Scientist: The target is a Bacteroidota D,D-heptose 1,7-bisphosphate phosphatase: MNKCIFLDRDGVLNVERGDYTFRLEDFEIEAGVGEALQRLKAAGYYLVVITNQAGIAKGLYTKEDVLACHEKLQANTGRLIDALYYCPHHPTKTESLARKPGTLMFERAIARFNIDPTISFMVGDQERDLIPAKALGMGTVRVASEVVETDGDHFCHSLLEACDYLLK

The starting design is a 79-residue minibinder: DARRAAVARALGRQYAELVRQDPEDLDDHVIYLVYRFKKHGLLAGPPRPRRPGEPAEEYLVSLLQPEYRRLFREAAARA

Predicted structure:
Amino acid sequence: MNKCIFLDRDGVLNVERGDYTFRLEDFEIEAGVGEALQRLKAAGYYLVVITNQAGIAKGLYTKEDVLACHEKLQANTGRLIDALYYCPHHPTKTESLARKPGTLMFERAIARFNIDPTISFMVGDQERDLIPAKALGMGTVRVASEVVETDGDHFCHSLLEACDYLLK
Amino acid sequence: DARRAAVARALGRQYAELVRQDPEDLDDHVIYLVYRFKKHGLLAGPPRPRRPGEPAEEYLVSLLQPEYRRLFREAAARA
């Protein structure tokens, strides 16, 4: 069984804009991300990006736009990310064919990489993004530029800062 | 039981949806479905390797306990 750091994209890996980020010129990589990913990979973690991209379903951009942003991220951070999973819908409280969409992307990665969630973590910038990871038995880290209350196991200001917690 | 039958139907629908959304990732979807079969106690035994050229749905159905095979297959066909 392998260990993994699951990563939200917006607000963790790239700067949160308060609007849809789909154009390459708008996709700004957070400071310290390259170093953070290198440290986590060196510690033997799989690195998997989990991102909701509701703008696709709304017709605002395409999966190709999401993949282009991911390529910019990989090219600028050493190509250390093992997989990207994105959802074109923003999940609501519906019983969809894809079972609770919040856990699907995580479980696909768990199956593919033989991940043990109990030695793995989710790093996200919103509480609702941590809920499915908690349901799967993962550790959870909330990231935000300003101090916020979190039901996650730990709070940090950046992914790089989170590395001290994740690697101890 | 009734809980496992419901899961088998849900997984049939989910398999069809995954294949429709990401047809190029078929091997990944098969791995995921076998993981879900194991997690929910639906496997007839240890999963055998998929044979070269074996259709993915027929492989998945063959891994299920007999009482879940039709439920999975019919749900996948309807999705």

How does it sit?

Colleague: Every structure and outcome here is a model's prediction, plausible but unmeasured. The binder leans on its second helix, where Ile31, Tyr32 and Tyr35 cover the target's Leu104, Glu107, Arg108, Ile110 and Ala111. The binder's Asp22, Asp25 and Asp28 form salt bridges with target Arg108, and its Lys39 pairs with target Glu107.

Scientist: Is Y35H a neutral change as far as binding goes?

Colleague: No, it's predicted to be very detrimental. Tyr35 lies against the target's Glu107, Ile110 and Ala111, and with histidine the binder has no reliable placement. The smaller, more polar ring probably covers that patch poorly.

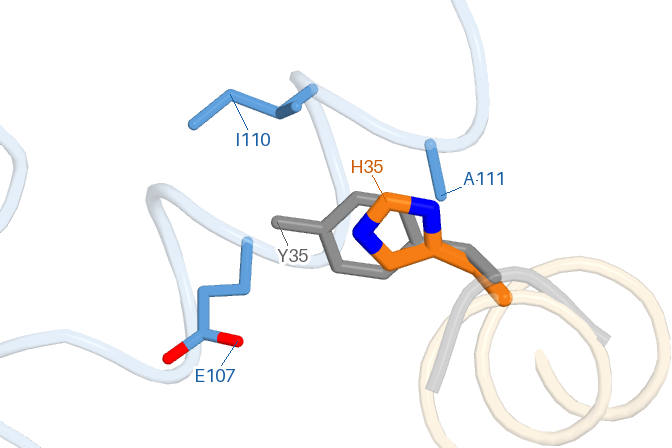
Y35H beside target Glu107, Ile110 and Ala111, with the old side chain gray, the new one orange and target residues blue. These views use one predicted model apiece and draw its polar contacts as dashes; the discussion ignores those that don't recur across predictions.

Scientist: Would I31P be preferred over the running best for engaging the target?

Colleague: No, the starting design is predicted to bind far better. Ile31 rests on target Ala111, and the mutant's docking is uncertain. Proline lacks a backbone amide hydrogen, so it likely distorts the second helix.

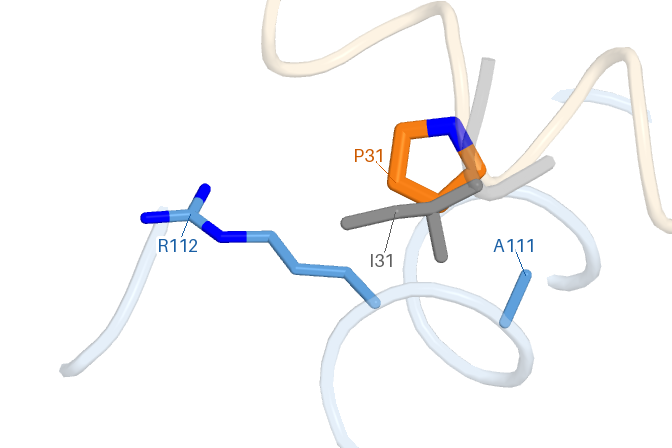
I31P near target Ala111 and Arg112.

Scientist: Would ordering Y35F give me a better binder than I have now?

Colleague: No, a much worse one is expected, with no dependable binding geometry. Phenylalanine keeps the ring and loses only the hydroxyl, which suggests that group matters, perhaps as a partner for target Glu107.

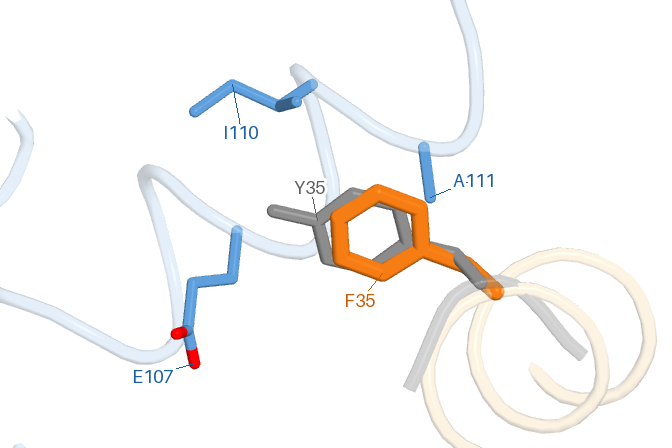
Y35F beside target Glu107, Ile110 and Ala111.

Scientist: Is E17H neutral for binding?

Colleague: Yes, about neutral in the model. Glu17, on the first helix, only grazes target Leu97, and histidine makes no lasting contact, so little seems to be at stake.

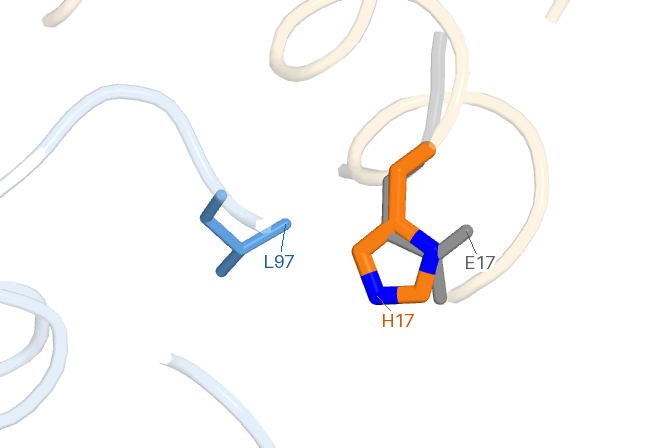
E17H near target Leu97.

Scientist: Would the R36H mutant be preferred over the running best?

Colleague: No, the running best is predicted to bind better. Arg36, on the second helix, merely brushes target Glu107, yet histidine leaves the docking in doubt. That faint contact doesn't explain the loss.

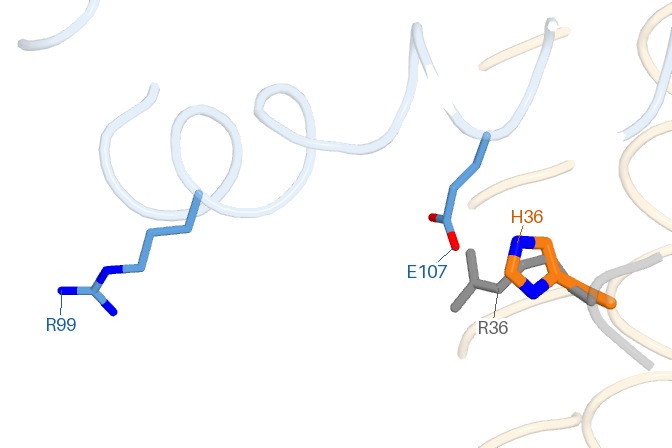
R36H near target Arg99 and Glu107.

Scientist: Would ordering Y35T get me a better binder?

Colleague: No, a far worse one by prediction, with no convincing placement. Threonine has a hydroxyl, but is probably too short to span the target's Glu107, Ile110 and Ala111, and its branching suits helices poorly.

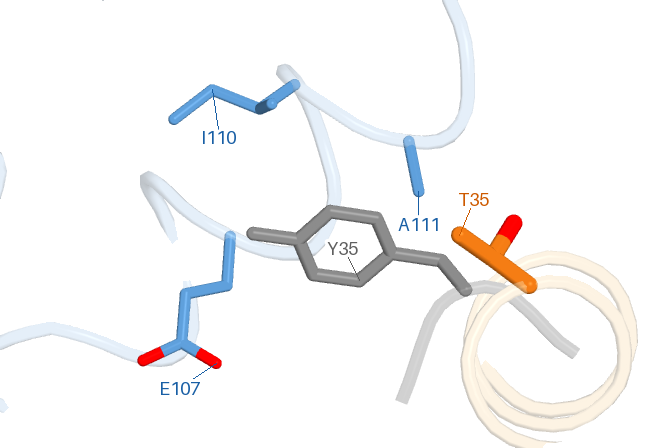
Y35T beside target Glu107, Ile110 and Ala111.

Scientist: Is E24D a neutral change?

Colleague: Yes, computed binding is about the same. Glu24, in a binder loop, just reaches target Lys63. The shorter aspartate gives up that marginal contact but keeps the charge.

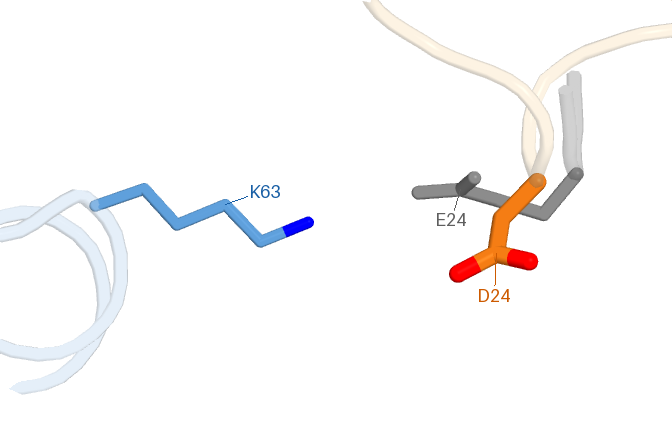
E24D near target Lys63.

Scientist: Would Q14D be preferred for engaging the target?

Colleague: Yes, it's predicted to bind better, and it becomes the running best. Gln14, on the first helix, only skims the target's Leu97 and Leu104. Aspartate hydrogen-bonds to target Ser96 and forms a salt bridge with target Arg99, apparently anchoring this helix to that loop.

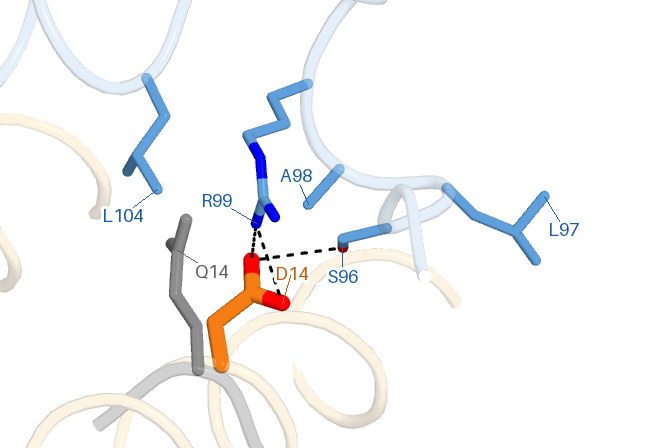
Q14D among target Ser96, Leu97, Ala98, Arg99 and Leu104.

Scientist: Would ordering D14S/Y35N/R36S improve on that?

Colleague: No, expect a far worse binder, which the model can't place with confidence. In the running best, Asp14 holds the target's Ser96 and Arg99, Tyr35 hydrogen-bonds to target Glu107, and Arg36 lies along the target's Ala98 and Arg99, bonding to the Ala98 backbone. All three change together, so none can be singled out.

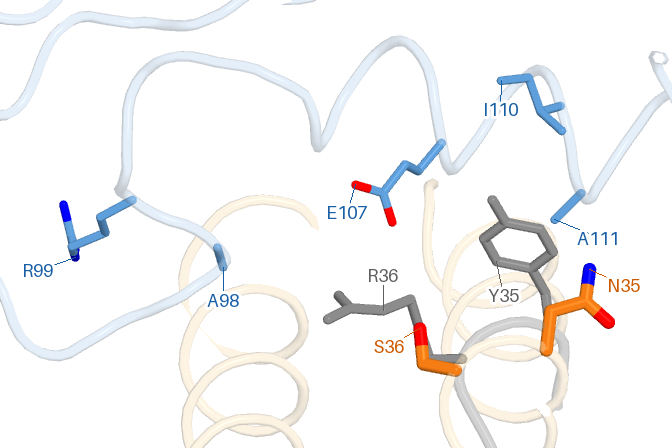
Y35N and R36S near target Ala98, Arg99, Glu107, Ile110 and Ala111.

Scientist: Is L11D/L18A/Q21F neutral as far as binding goes?

Colleague: No, it's strongly detrimental in the prediction. On the first helix, Leu11 loses its packing against target Ala98, and Leu18 its light touch on target Leu104. Phe21 grazes target His89, as glutamine did. Losing nonpolar surface may be the cause, but the substitutions can't be separated.

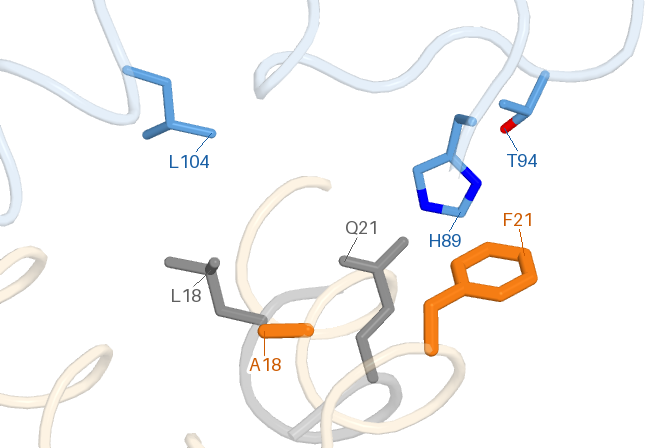
Q21F and L18A near target His89, Thr94 and Leu104.

Scientist: Would E24N be preferred over the running best?

Colleague: No, the running best is expected to bind better. Asparagine drops the faint contact with target Lys63, although binder Gln21 gains a hydrogen bond to target His89. Since aspartate was tolerated earlier, negative charge may matter more here than direct contact.

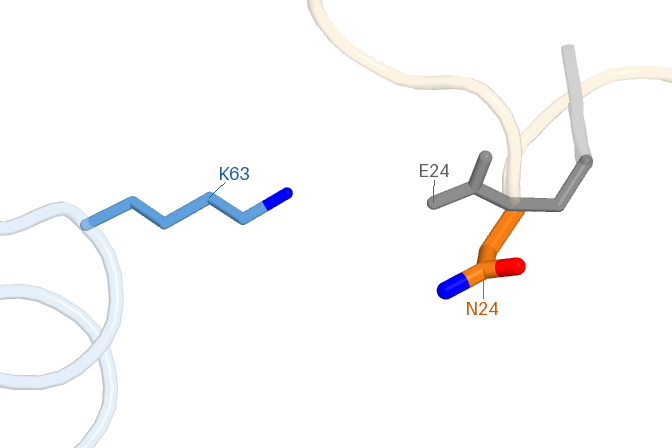
E24N near target Lys63.

Scientist: Would ordering L18F give me a better binder?

Colleague: No, the model gives a much worse one, with uncertain docking. Leu18 sits at the edge of target Leu104, and a rigid aromatic ring may not fit there.

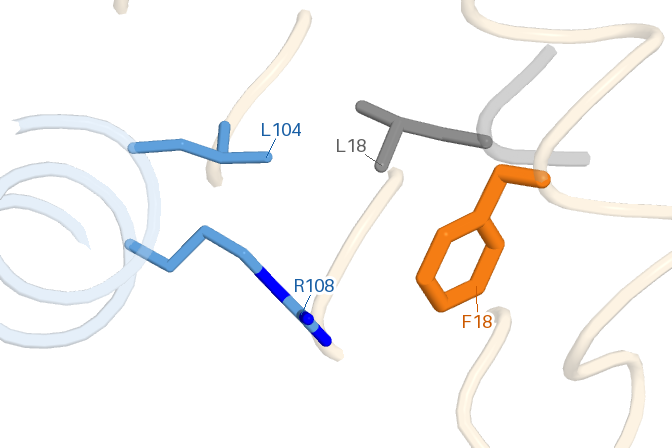
L18F near target Leu104 and Arg108.

Scientist: Is R36H neutral now that the binder carries Asp14?

Colleague: No, it's predicted to be highly detrimental. Here arginine lies against the target's Ala98 and Arg99 and bonds to the Ala98 backbone, while histidine again leaves no trustworthy placement. Its short, stiff side chain may be unable to reach a partner.

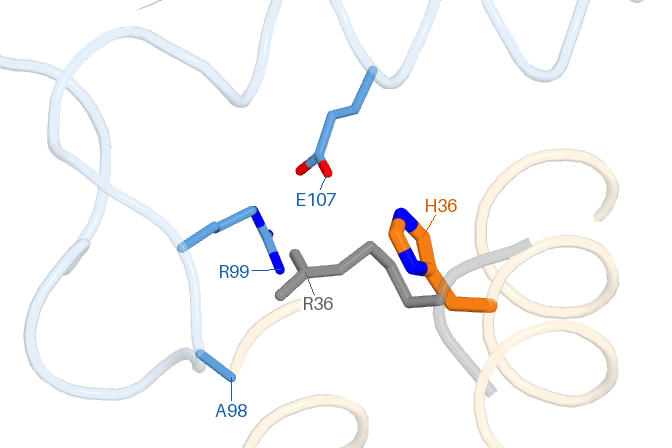
R36H near target Ala98, Arg99 and Glu107.

Scientist: Would D14L be preferred for engaging the target?

Colleague: No, the running best has the better predicted binding. Leucine settles against target Leu97 but gives up the bonds to target Ser96 and Arg99, and nonpolar contact apparently doesn't repay them.

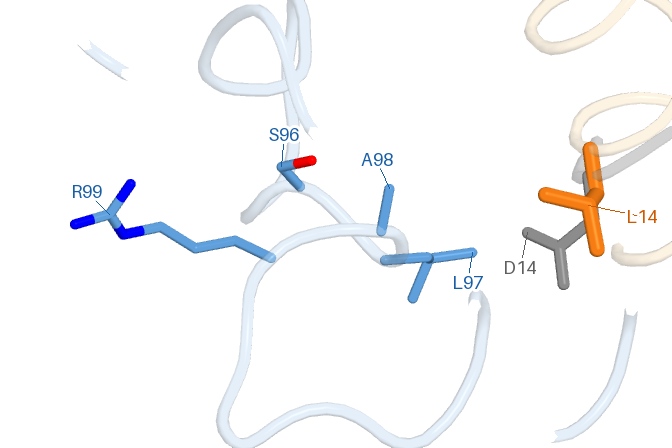
D14L among target Ser96, Leu97, Ala98 and Arg99.

Scientist: Would ordering D14R give me something better?

Colleague: No, something far worse is predicted. Arginine loses both of aspartate's bonds and only brushes the target's Arg99 and Leu104. A positive charge facing Arg99 probably adds repulsion.

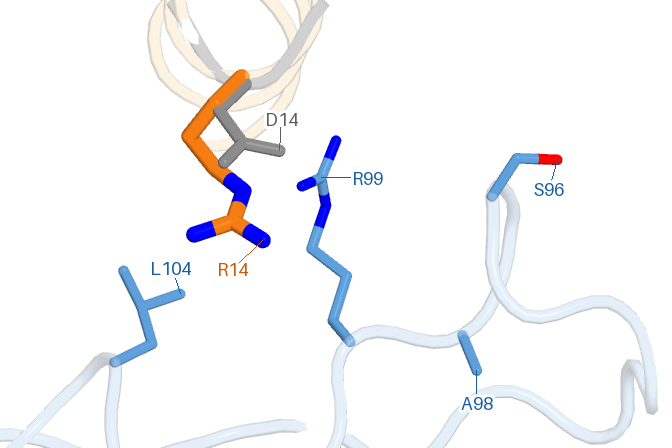
D14R among target Ser96, Ala98, Arg99 and Leu104.

Scientist: Is R36Q a neutral change for binding?

Colleague: No, it's predicted to be highly beneficial, and it joins Q14D in the running best. Glutamine trades arginine's contacts with the target's Ala98 and Arg99 for a hydrogen bond to target Glu107. Removing a positive charge beside Arg99 may help, but histidine would largely do that too, so glutamine's flexibility and amide probably matter.

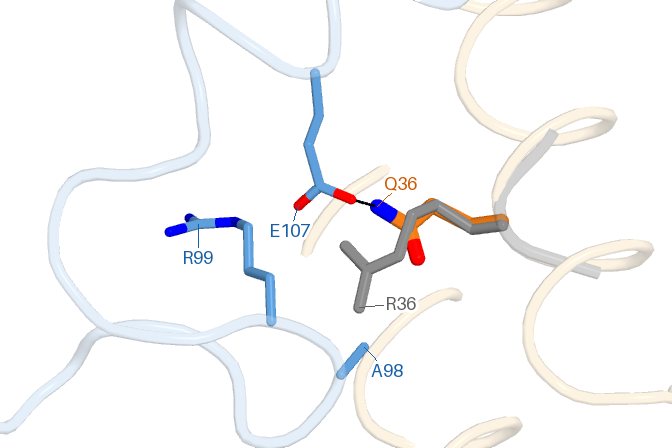
R36Q near target Ala98, Arg99 and Glu107.

Scientist: Would H29Y be preferred over the running best?

Colleague: No, the running best is modelled as the better binder. His29, on the second helix, hardly meets target Arg108, whereas tyrosine lies against it, and binder Leu18 closes onto target Leu104. Those added contacts don't account for the decline.

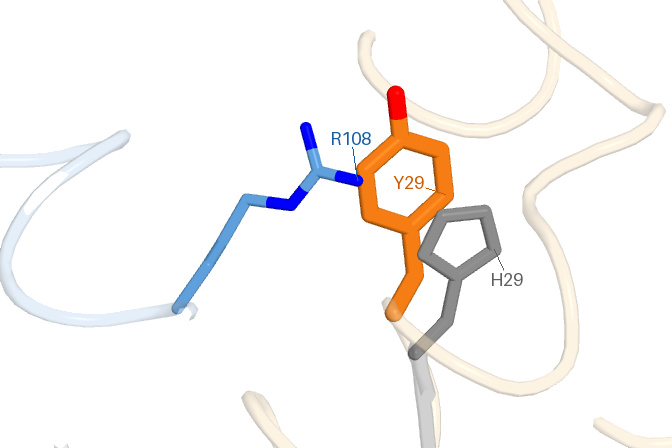
H29Y beside target Arg108.

Scientist: Would ordering A8V/A16V/D28E give me a better binder than I have now?

Colleague: Yes, a better one by prediction, so all three are kept. Binder positions 8 and 16 have no stable target contact before or after. Asp28 paired with target Arg108, while the longer glutamate bridges to both Arg108 and Arg112 and hydrogen-bonds to target Tyr85. The binder's Gln21 also meets target Pro88, and its Asp22 engages the target's Lys63 and Tyr86. Glu28 is a plausible contributor, but no mutant isolates it.

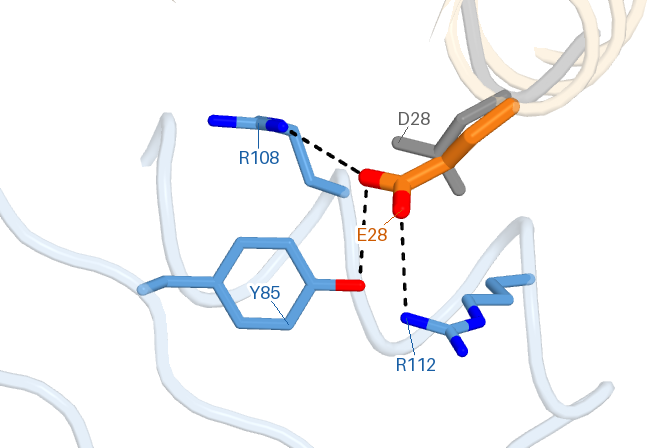
D28E among target Tyr85, Arg108 and Arg112.

Scientist: Which design comes out best overall?

Colleague: The one carrying A8V/Q14D/A16V/D28E/R36Q, predicted to bind far better than the start, with a confidently modelled interface. Its sequence is: DARRAAVVRALGRDYVELVRQDPEDLDEHVIYLVYQFKKHGLLAGPPRPRRPGEPAEEYLVSLLQPEYRRLFREAAARA

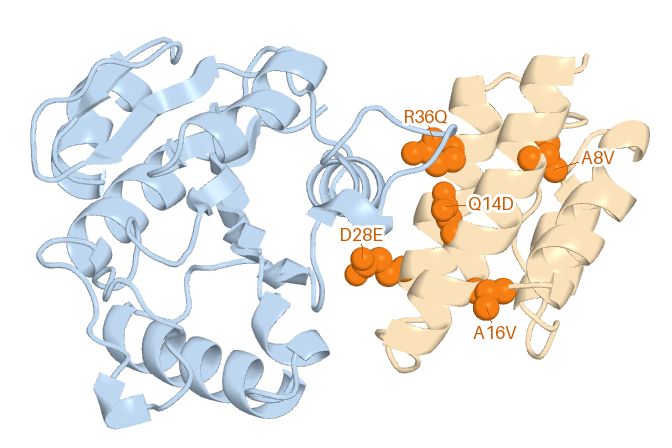
The final complex, with the target pale blue, the binder pale orange and side chains that differ from the start as orange spheres.

Scientist: So what does this target want from a binder?

Colleague: The predictions favor a nonpolar and aromatic center ringed by charged partners. The binder's Ile31, Tyr32 and Tyr35 cover the target helix from Leu104 to Ala111, and position 35 seems to need both ring and hydroxyl. Binder Leu18 adds to that patch, while Val7, Leu11 and His40 rest against target Ala98.

Around this, they favor acids facing the target's basic residues: Asp14 for Arg99, Asp22 and Glu24 for Lys63, and Glu28 for Arg108 and Arg112. Binder Lys39 pairs with target Glu107. Glutamine is favored at binder position 36, although its bond to Glu107 isn't evident in the final complex.

They disfavor replacing the binder's Tyr35, removing or reversing the charge at 14, and placing asparagine at 24, proline at 31, histidine at 36, phenylalanine at 18 or tyrosine at 29.